# Designing a minibinder against ribosomal silencing factor RsfS

The target was RsfS from Bacteroidota, a bacterial protein that binds the large ribosomal subunit and keeps it from joining the small one. The site combined a face of the target's strands, an adjoining helical stretch and the surrounding loops. A 63-residue helical minibinder met it with its second and third helices and the loop between them.

Target sequence: MGKGRKESTGVTDSIVRGLLEKKGEKVALIDLRNIENRICDWFVISHAASTRLVDSLVWSVEDVVRRETGVKPCRIEGRENCIWVLLDYGDILVHIFQKPYREFYDLESLWADGRITFIDDNMEKKG

Starting binder sequence: NELLEEAVELLKSKGVPEDVIKAFIRTAELIYEKQEKRGNSSSERTDKWVKKIAEKMIEAVAQ

Backbone model:
Amino acid sequence: MGKGRKESTGVTDSIVRGLLEKKGEKVALIDLRNIENRICDWFVISHAASTRLVDSLVWSVEDVVRRETGVKPCRIEGRENCIWVLLDYGDILVHIFQKPYREFYDLESLWADGRITFIDDNMEKKG
Amino acid sequence: NELLEEAVELLKSKGVPEDVIKAFIRTAELIYEKQEKRGNSSSERTDKWVKKIAEKMIEAVAQ
């Protein structure tokens, strides 16, 4: 039972699955493990069109991660308005934005020297 | 945090919506907290981000 590839944590995989279950858009993984003075090992970033959809993503991530790994977030910030919700899984920080605010905060550029991978249906297109 | 307070006052004076400012504050505070918890001696990256985001928000409102 082996994988011949570099792997994210099992918690990270469950987070991505939770986001995709509820149609999280433009799911990005930022690998920070090679950066000195990093605040965590992974950023996981996604967005949705409305605050209600953002709330749905938060619910899904919590549910899927808990069921698959037994892990709960240490804290959740911003849930009351769902403009930008942060789920703190220790070494993994999950950022779920209402769409317009994702470009405003531009977290991808803050950690641009991290390794970014996008996971969505765009990768399925072949031509 | 003195830098964060200055940024917030500037954003308010430029008419940035209050909910946007609150989300920014809470996340910035959590990031600074994580840096301290990890024993990081430098907040330079986070300070630069705070300044950059504030400038971007002001530019967005001005347009």

All structures and effects described here came from computation, and none was measured by experiment. Each trial mutated the best design so far and was compared with it.

## The binder's helices and connecting loop

The first trial changed lysine 52 to valine in helix 3 and was predicted to leave binding about the same. Neither side chain made a lasting contact with the target, so the position seemed to contribute little in the starting design. Lysine stayed.

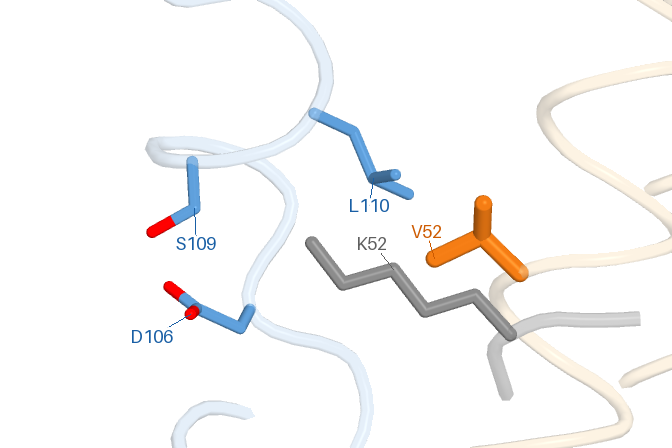
Lysine 52 to valine near target Asp106, Ser109 and Leu110, with the old side chain gray, the new one orange and the target's residues blue. Dashes in these pictures mark polar contacts in a single prediction; the description keeps to bonds found in a majority of the models.

Leucine 30 to tyrosine, in helix 2, was computed to be neutral. Leucine lay against target Arg75 and Leu86. Tyrosine kept those contacts, reached Glu77 and Asp88, and hydrogen-bonded to the latter. The wider reach brought no net gain, and the mutation was not kept.

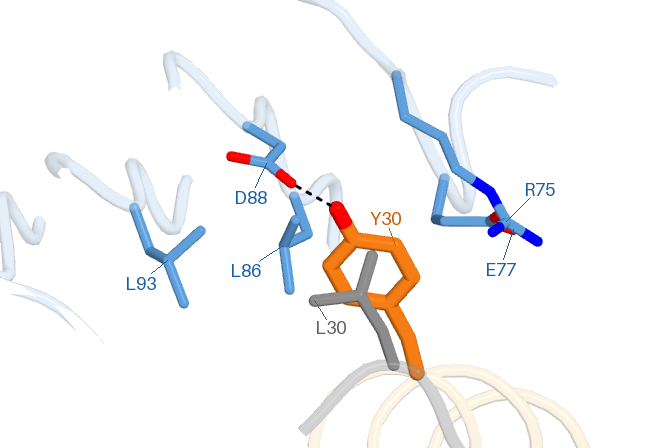
Leucine 30 to tyrosine, with target Arg75, Glu77, Leu86 and Asp88.

Changing alanine 23 to valine was predicted to strengthen binding. Alanine had only grazed target Ile83 and Trp84, whereas valine rested against Gly78, and binder Arg26 and Ser41 picked up contacts too. The larger nonpolar group probably filled spare room beside helix 2, although some contacts elsewhere were lost. This became the best design so far.

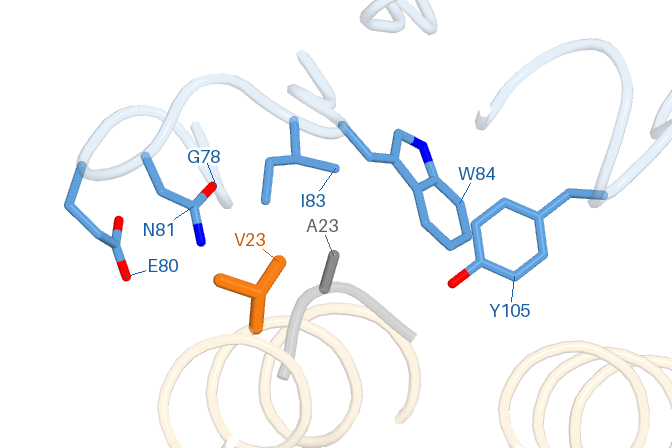
Alanine 23 to valine, with target Gly78, Ile83, Trp84 and Tyr105.

In the connecting loop, serine 41 to alanine was computed to be unfavorable. Serine had formed a backbone hydrogen bond with target Asn37, while alanine made no stable contact. The polar residue may have helped position the loop, and it was retained.

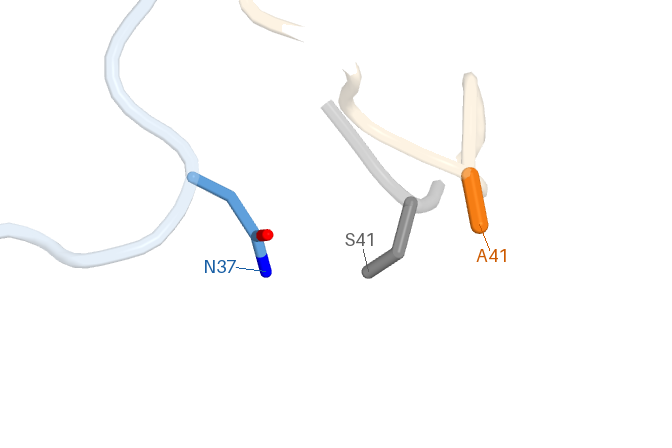
Serine 41 to alanine, beside target Asn37.

Glutamate 59 to serine, late in helix 3, was predicted to weaken binding. Glutamate had lain against target Phe104, which serine did not reach. Serine also favors helices less, so either effect could have contributed. The mutation was dropped.

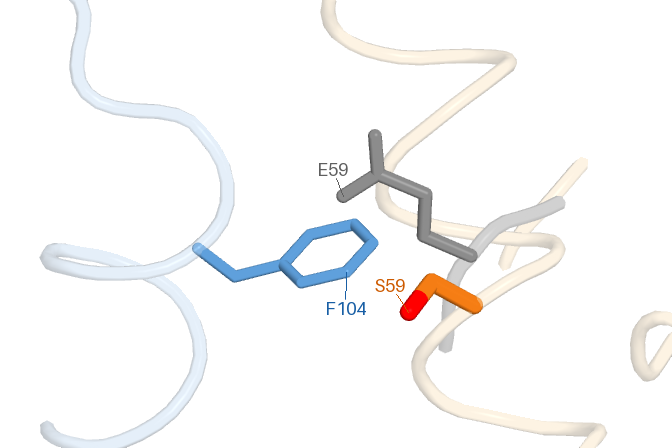
Glutamate 59 to serine, beside target Phe104.

Threonine 27 to glycine was computed to be favorable. Threonine had pressed on target Trp84, and glycine only brushed Trp84 and Leu86. The binder shifted, however, and its Val23 left target Gly78 to settle against Ile83, Trp84 and Tyr105. Glycine usually destabilizes a helix, but here removing a side chain apparently let helix 2 sit better on the hydrophobic surface. Gly27 was carried forward with Val23.

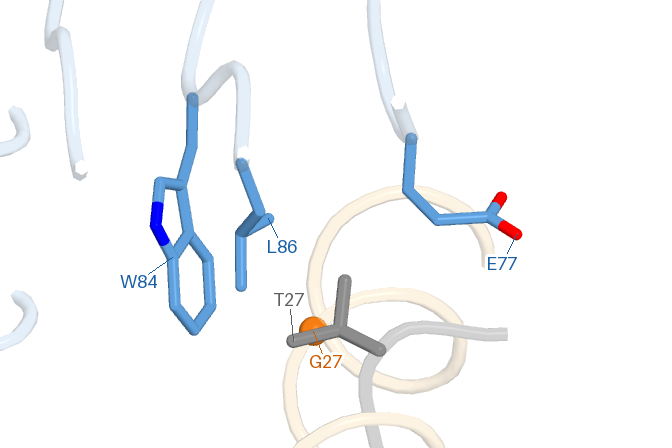
Threonine 27 to glycine, with target Glu77, Trp84 and Leu86.

## Helix 2 near target Ile39 and Asp88

The next trial paired glutamate 33 to aspartate with lysine 34 to arginine, and was predicted to weaken binding greatly. Asp33 preserved the salt bridge to target Arg75. Arg34 kept lysine's salt bridge to target Asp88 and hydrogen bond to the Gly90 backbone, and added contacts with Leu93 and the Ile39 backbone. These contacts did not explain the loss, and both mutations were discarded.

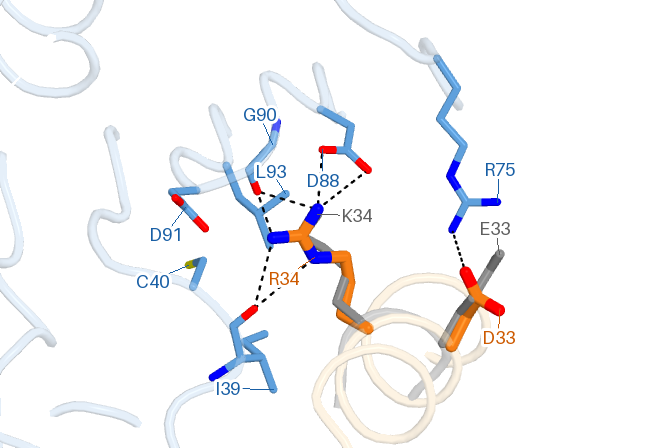
Glutamate 33 to aspartate and lysine 34 to arginine, with target Ile39, Arg75, Asp88, Gly90 and Leu93.

Isoleucine 31 to methionine, together with lysine 34 to arginine, was computed to be strongly unfavorable. Isoleucine had touched target Trp84, while methionine reached Ile39, Phe43 and Leu107 instead. This time Arg34 made no salt bridge to target Asp88. Arginine's presence in both pairs cast suspicion on it, but it was never tested alone. Neither change was adopted.

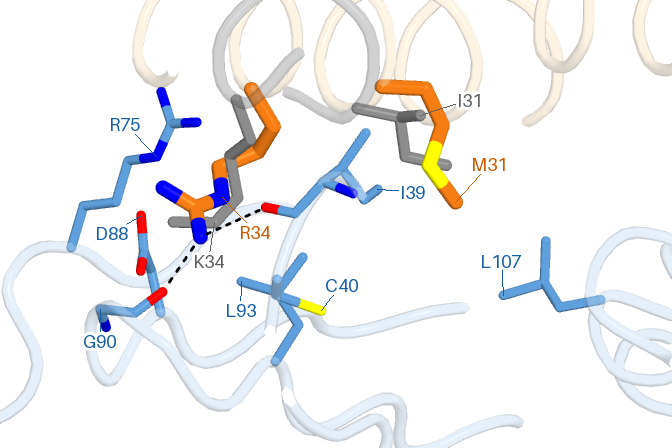
Isoleucine 31 to methionine and lysine 34 to arginine, with target Ile39, Asp88, Gly90, Leu93 and Leu107.

## Helix 3 along target Phe104 to Asp106

For methionine 57 to alanine, the prediction was much weaker binding. Methionine had covered target Phe104 and Tyr105, and alanine held neither. A long, flexible nonpolar chain suits such aromatic rings, and shortening it probably left them exposed. Methionine stayed.

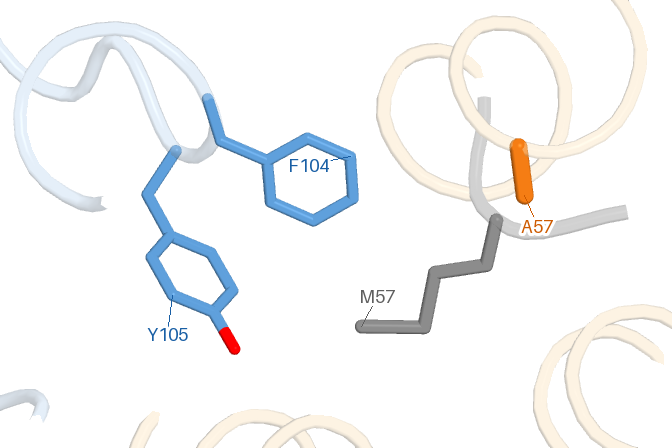
Methionine 57 to alanine, with target Phe104 and Tyr105.

Isoleucine 53 to leucine was also computed to be highly unfavorable. Both isomers contacted target Phe104 and Tyr105, but with leucine, binder Phe24 and Trp49 lost their packing against Tyr105, and binder Lys52 lost a salt bridge it had by then formed with target Asp106. Isoleucine's branching seemed to matter to how its neighbors fitted, and it was kept.

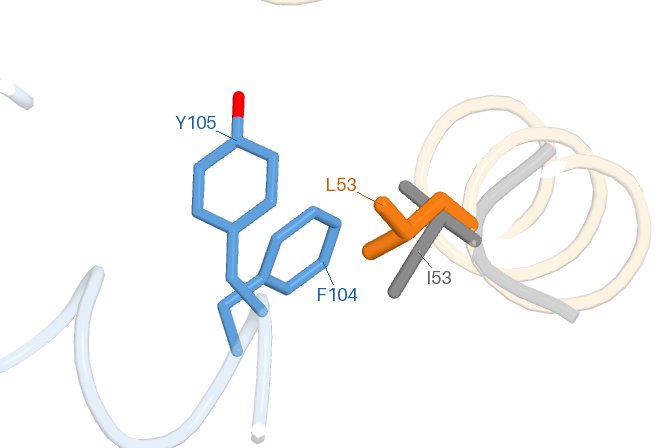
Isoleucine 53 to leucine, with target Phe104 and Tyr105.

Replacing lysine 52 with histidine was predicted to weaken binding sharply. Histidine leaned on target Leu110 in place of the salt bridge to Asp106, and binder Val23, Phe24 and Trp49 each lost an interaction with target Tyr105. The short, mostly uncharged ring may have both removed an attraction and disturbed the aromatic patch. It was rejected.

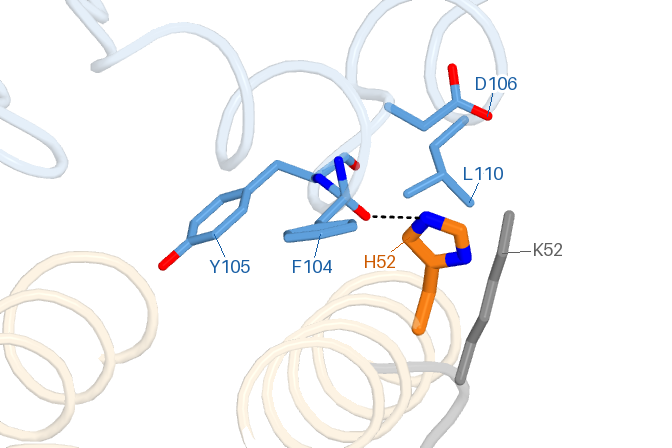
Lysine 52 to histidine, with target Phe104, Tyr105, Asp106 and Leu110.

## The strand face and the charged rim

Leucine 30 to lysine, combined with threonine 46 to isoleucine, was computed to be very unfavorable. Leu30 had rested on target Glu77, Leu86 and Leu93. Lysine kept only Leu93 of these and formed a salt bridge with Asp88. Position 46, in helix 3, barely met the target with either side chain. The binder moved, and its Val23 and Phe24 came off target Tyr105. The new charge pair may not have repaid the lost packing, though the mutations could not be judged separately. Both were dropped.

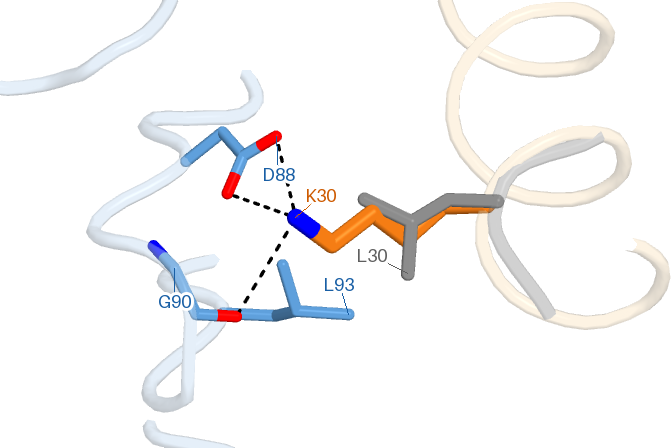
Leucine 30 to lysine, with the old binder laid onto the new pose and target Asp88, Gly90 and Leu93 shown.

A trial of valine 23 to threonine with arginine 45 to tyrosine was predicted to weaken binding. The more polar threonine touched target Trp84 but no longer Ile83 or Tyr105. In helix 3, tyrosine kept arginine's packing on target Leu110 and Trp111, but lost the hydrogen bond to the Leu110 backbone and traded the Asp113 salt bridge for a hydrogen bond. Either mutation could have been responsible, and neither was kept.

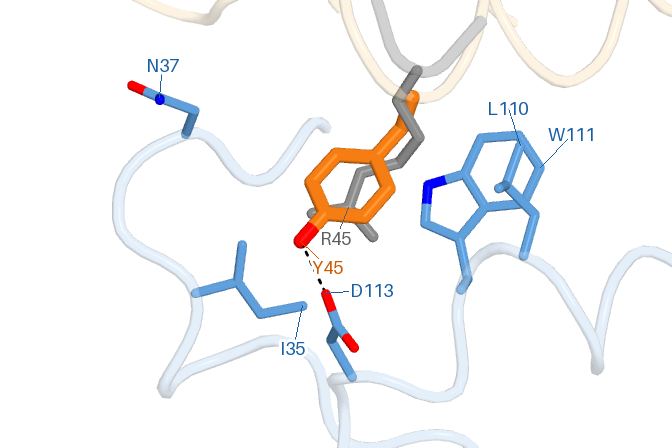
Arginine 45 to tyrosine, with target Leu110, Trp111 and Asp113.

Glutamate 33 to proline was computed to be unfavorable. Proline touched target Ile39 but gave up the salt bridge to Arg75, and binder Lys34 lost its hydrogen bond to target Gly90. Lacking a backbone amide hydrogen, proline may also have distorted helix 2. Glutamate remained.

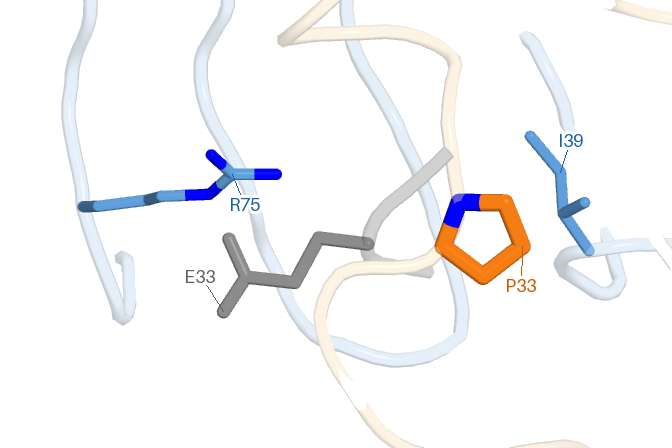
Glutamate 33 to proline, with target Ile39 and Arg75.

Arginine 45 to glutamate was predicted to weaken binding substantially. Of arginine's interactions with target Leu110, Trp111 and Asp113, only the packing on Trp111 survived. The reversal placed a negative charge near Asp113, probably turning attraction into repulsion, and was not adopted.

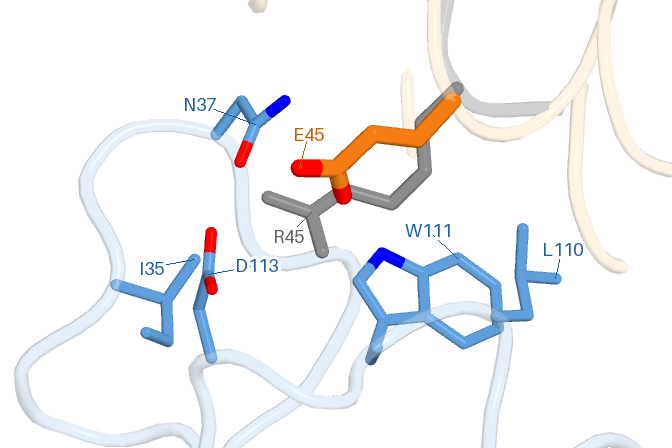
Arginine 45 to glutamate, with target Leu110, Trp111 and Asp113.

The computed effect of lysine 52 to methionine was unfavorable. Methionine has a similar length but no charge, and it lost the salt bridge to target Asp106 without finding another partner. Unlike in the starting design, lysine here had an interaction to lose, and it stayed.

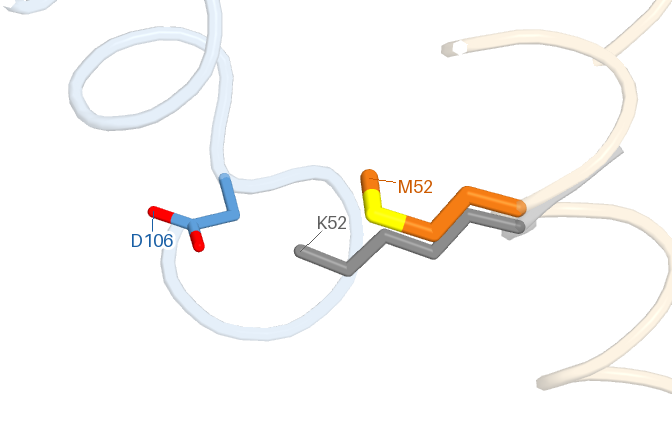
Lysine 52 to methionine, beside target Asp106.

Leucine 30 to valine, together with lysine 34 to histidine, was predicted to strengthen binding. Valine kept the contact with target Leu86 and exchanged Glu77 and Leu93 for Arg75. Histidine replaced lysine's salt bridge to target Asp88 with a hydrogen bond, and nestled among Ile39, Asp88, Gly90 and Leu93. The smaller valine may have made room for the ring, but neither mutation was tested alone. Both entered the best design so far.

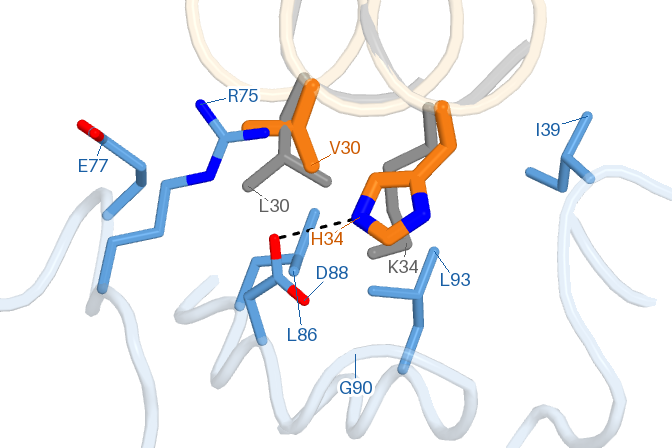
Leucine 30 to valine and lysine 34 to histidine, with target Ile39, Arg75, Leu86, Asp88, Gly90 and Leu93.

## Helix 3 and the target's helical stretch

Lysine 52 to arginine made no appreciable difference to predicted binding. Arginine lost the salt bridge to target Asp106 and only skimmed Leu110. Since histidine and methionine had fared worse, a positive charge near this acidic residue may have mattered more than the bridge itself. Lysine was retained.

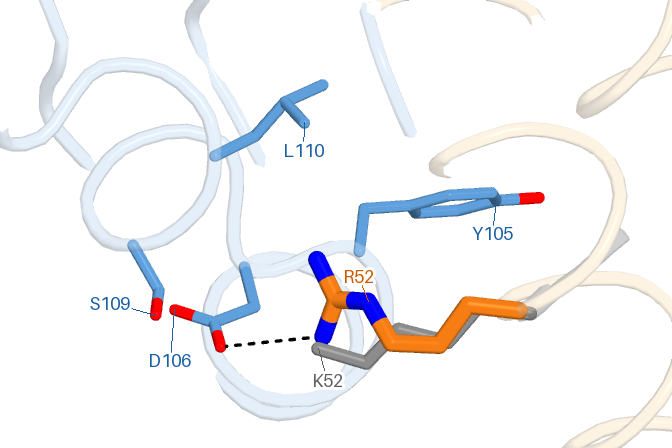
Lysine 52 to arginine, with target Tyr105, Asp106, Ser109 and Leu110.

Methionine 57 to alanine, tried again in the design carrying Val30 and His34, was computed to be unfavorable. Alanine lost target Tyr105 but this time still touched Phe104, which might explain the smaller penalty. Methionine again stayed.

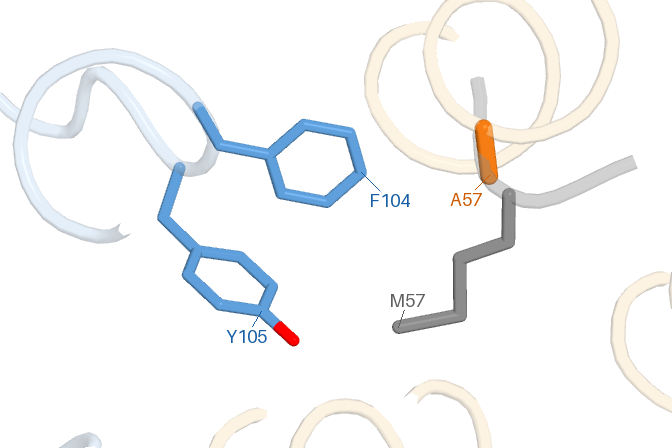
Methionine 57 to alanine, with target Phe104 and Tyr105.

## The interface as a whole

The best design overall carried four mutations, all in helix 2: alanine 23 to valine, threonine 27 to glycine, leucine 30 to valine and lysine 34 to histidine. It was predicted to bind far more strongly than the starting design, and its interface was modelled with confidence.

Final binder sequence: NELLEEAVELLKSKGVPEDVIKVFIRGAEVIYEHQEKRGNSSSERTDKWVKKIAEKMIEAVAQ

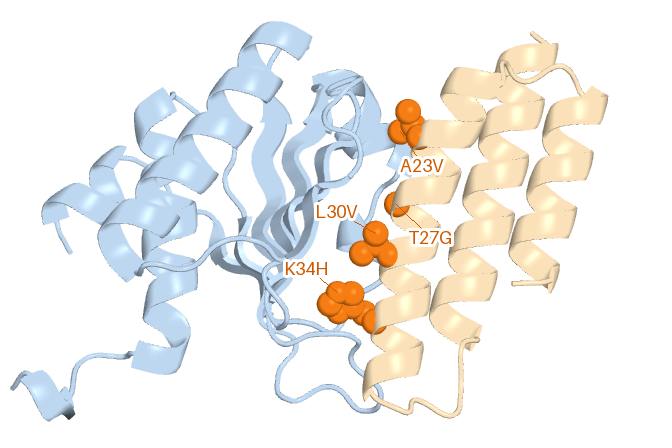
The final complex, with the target pale blue, the binder pale orange and the side chains that differ from the start as orange spheres.

The predictions favored close nonpolar packing around target Trp84, Phe104 and Tyr105, supplied by binder Val23, Phe24, Trp49, Ile53 and Met57. Glycine at 27 appeared to let helix 2 settle onto this surface. Further along, they favored the pairing of a compact Val30 on target Leu86 with a His34 ring hydrogen-bonded to Asp88.

At the rim, the predictions favored complementary charges: binder Arg45 at target Asp113, Glu33 at Arg75, and lysine or arginine at 52 near Asp106. Binder Arg38 bridged to target Asp41 and Asp91, although, like Phe24 and Trp49, it was never varied.

They disfavored shortening Met57, swapping Ile53 for leucine, an acid at 45, proline at 33 and loss of the charge at 52 once it faced target Asp106. Alanine at 41 and serine at 59 also fared worse, as did both pairs containing arginine at 34. Added contacts alone were a poor guide, and several of the largest predicted losses coincided with disturbed packing around target Tyr105.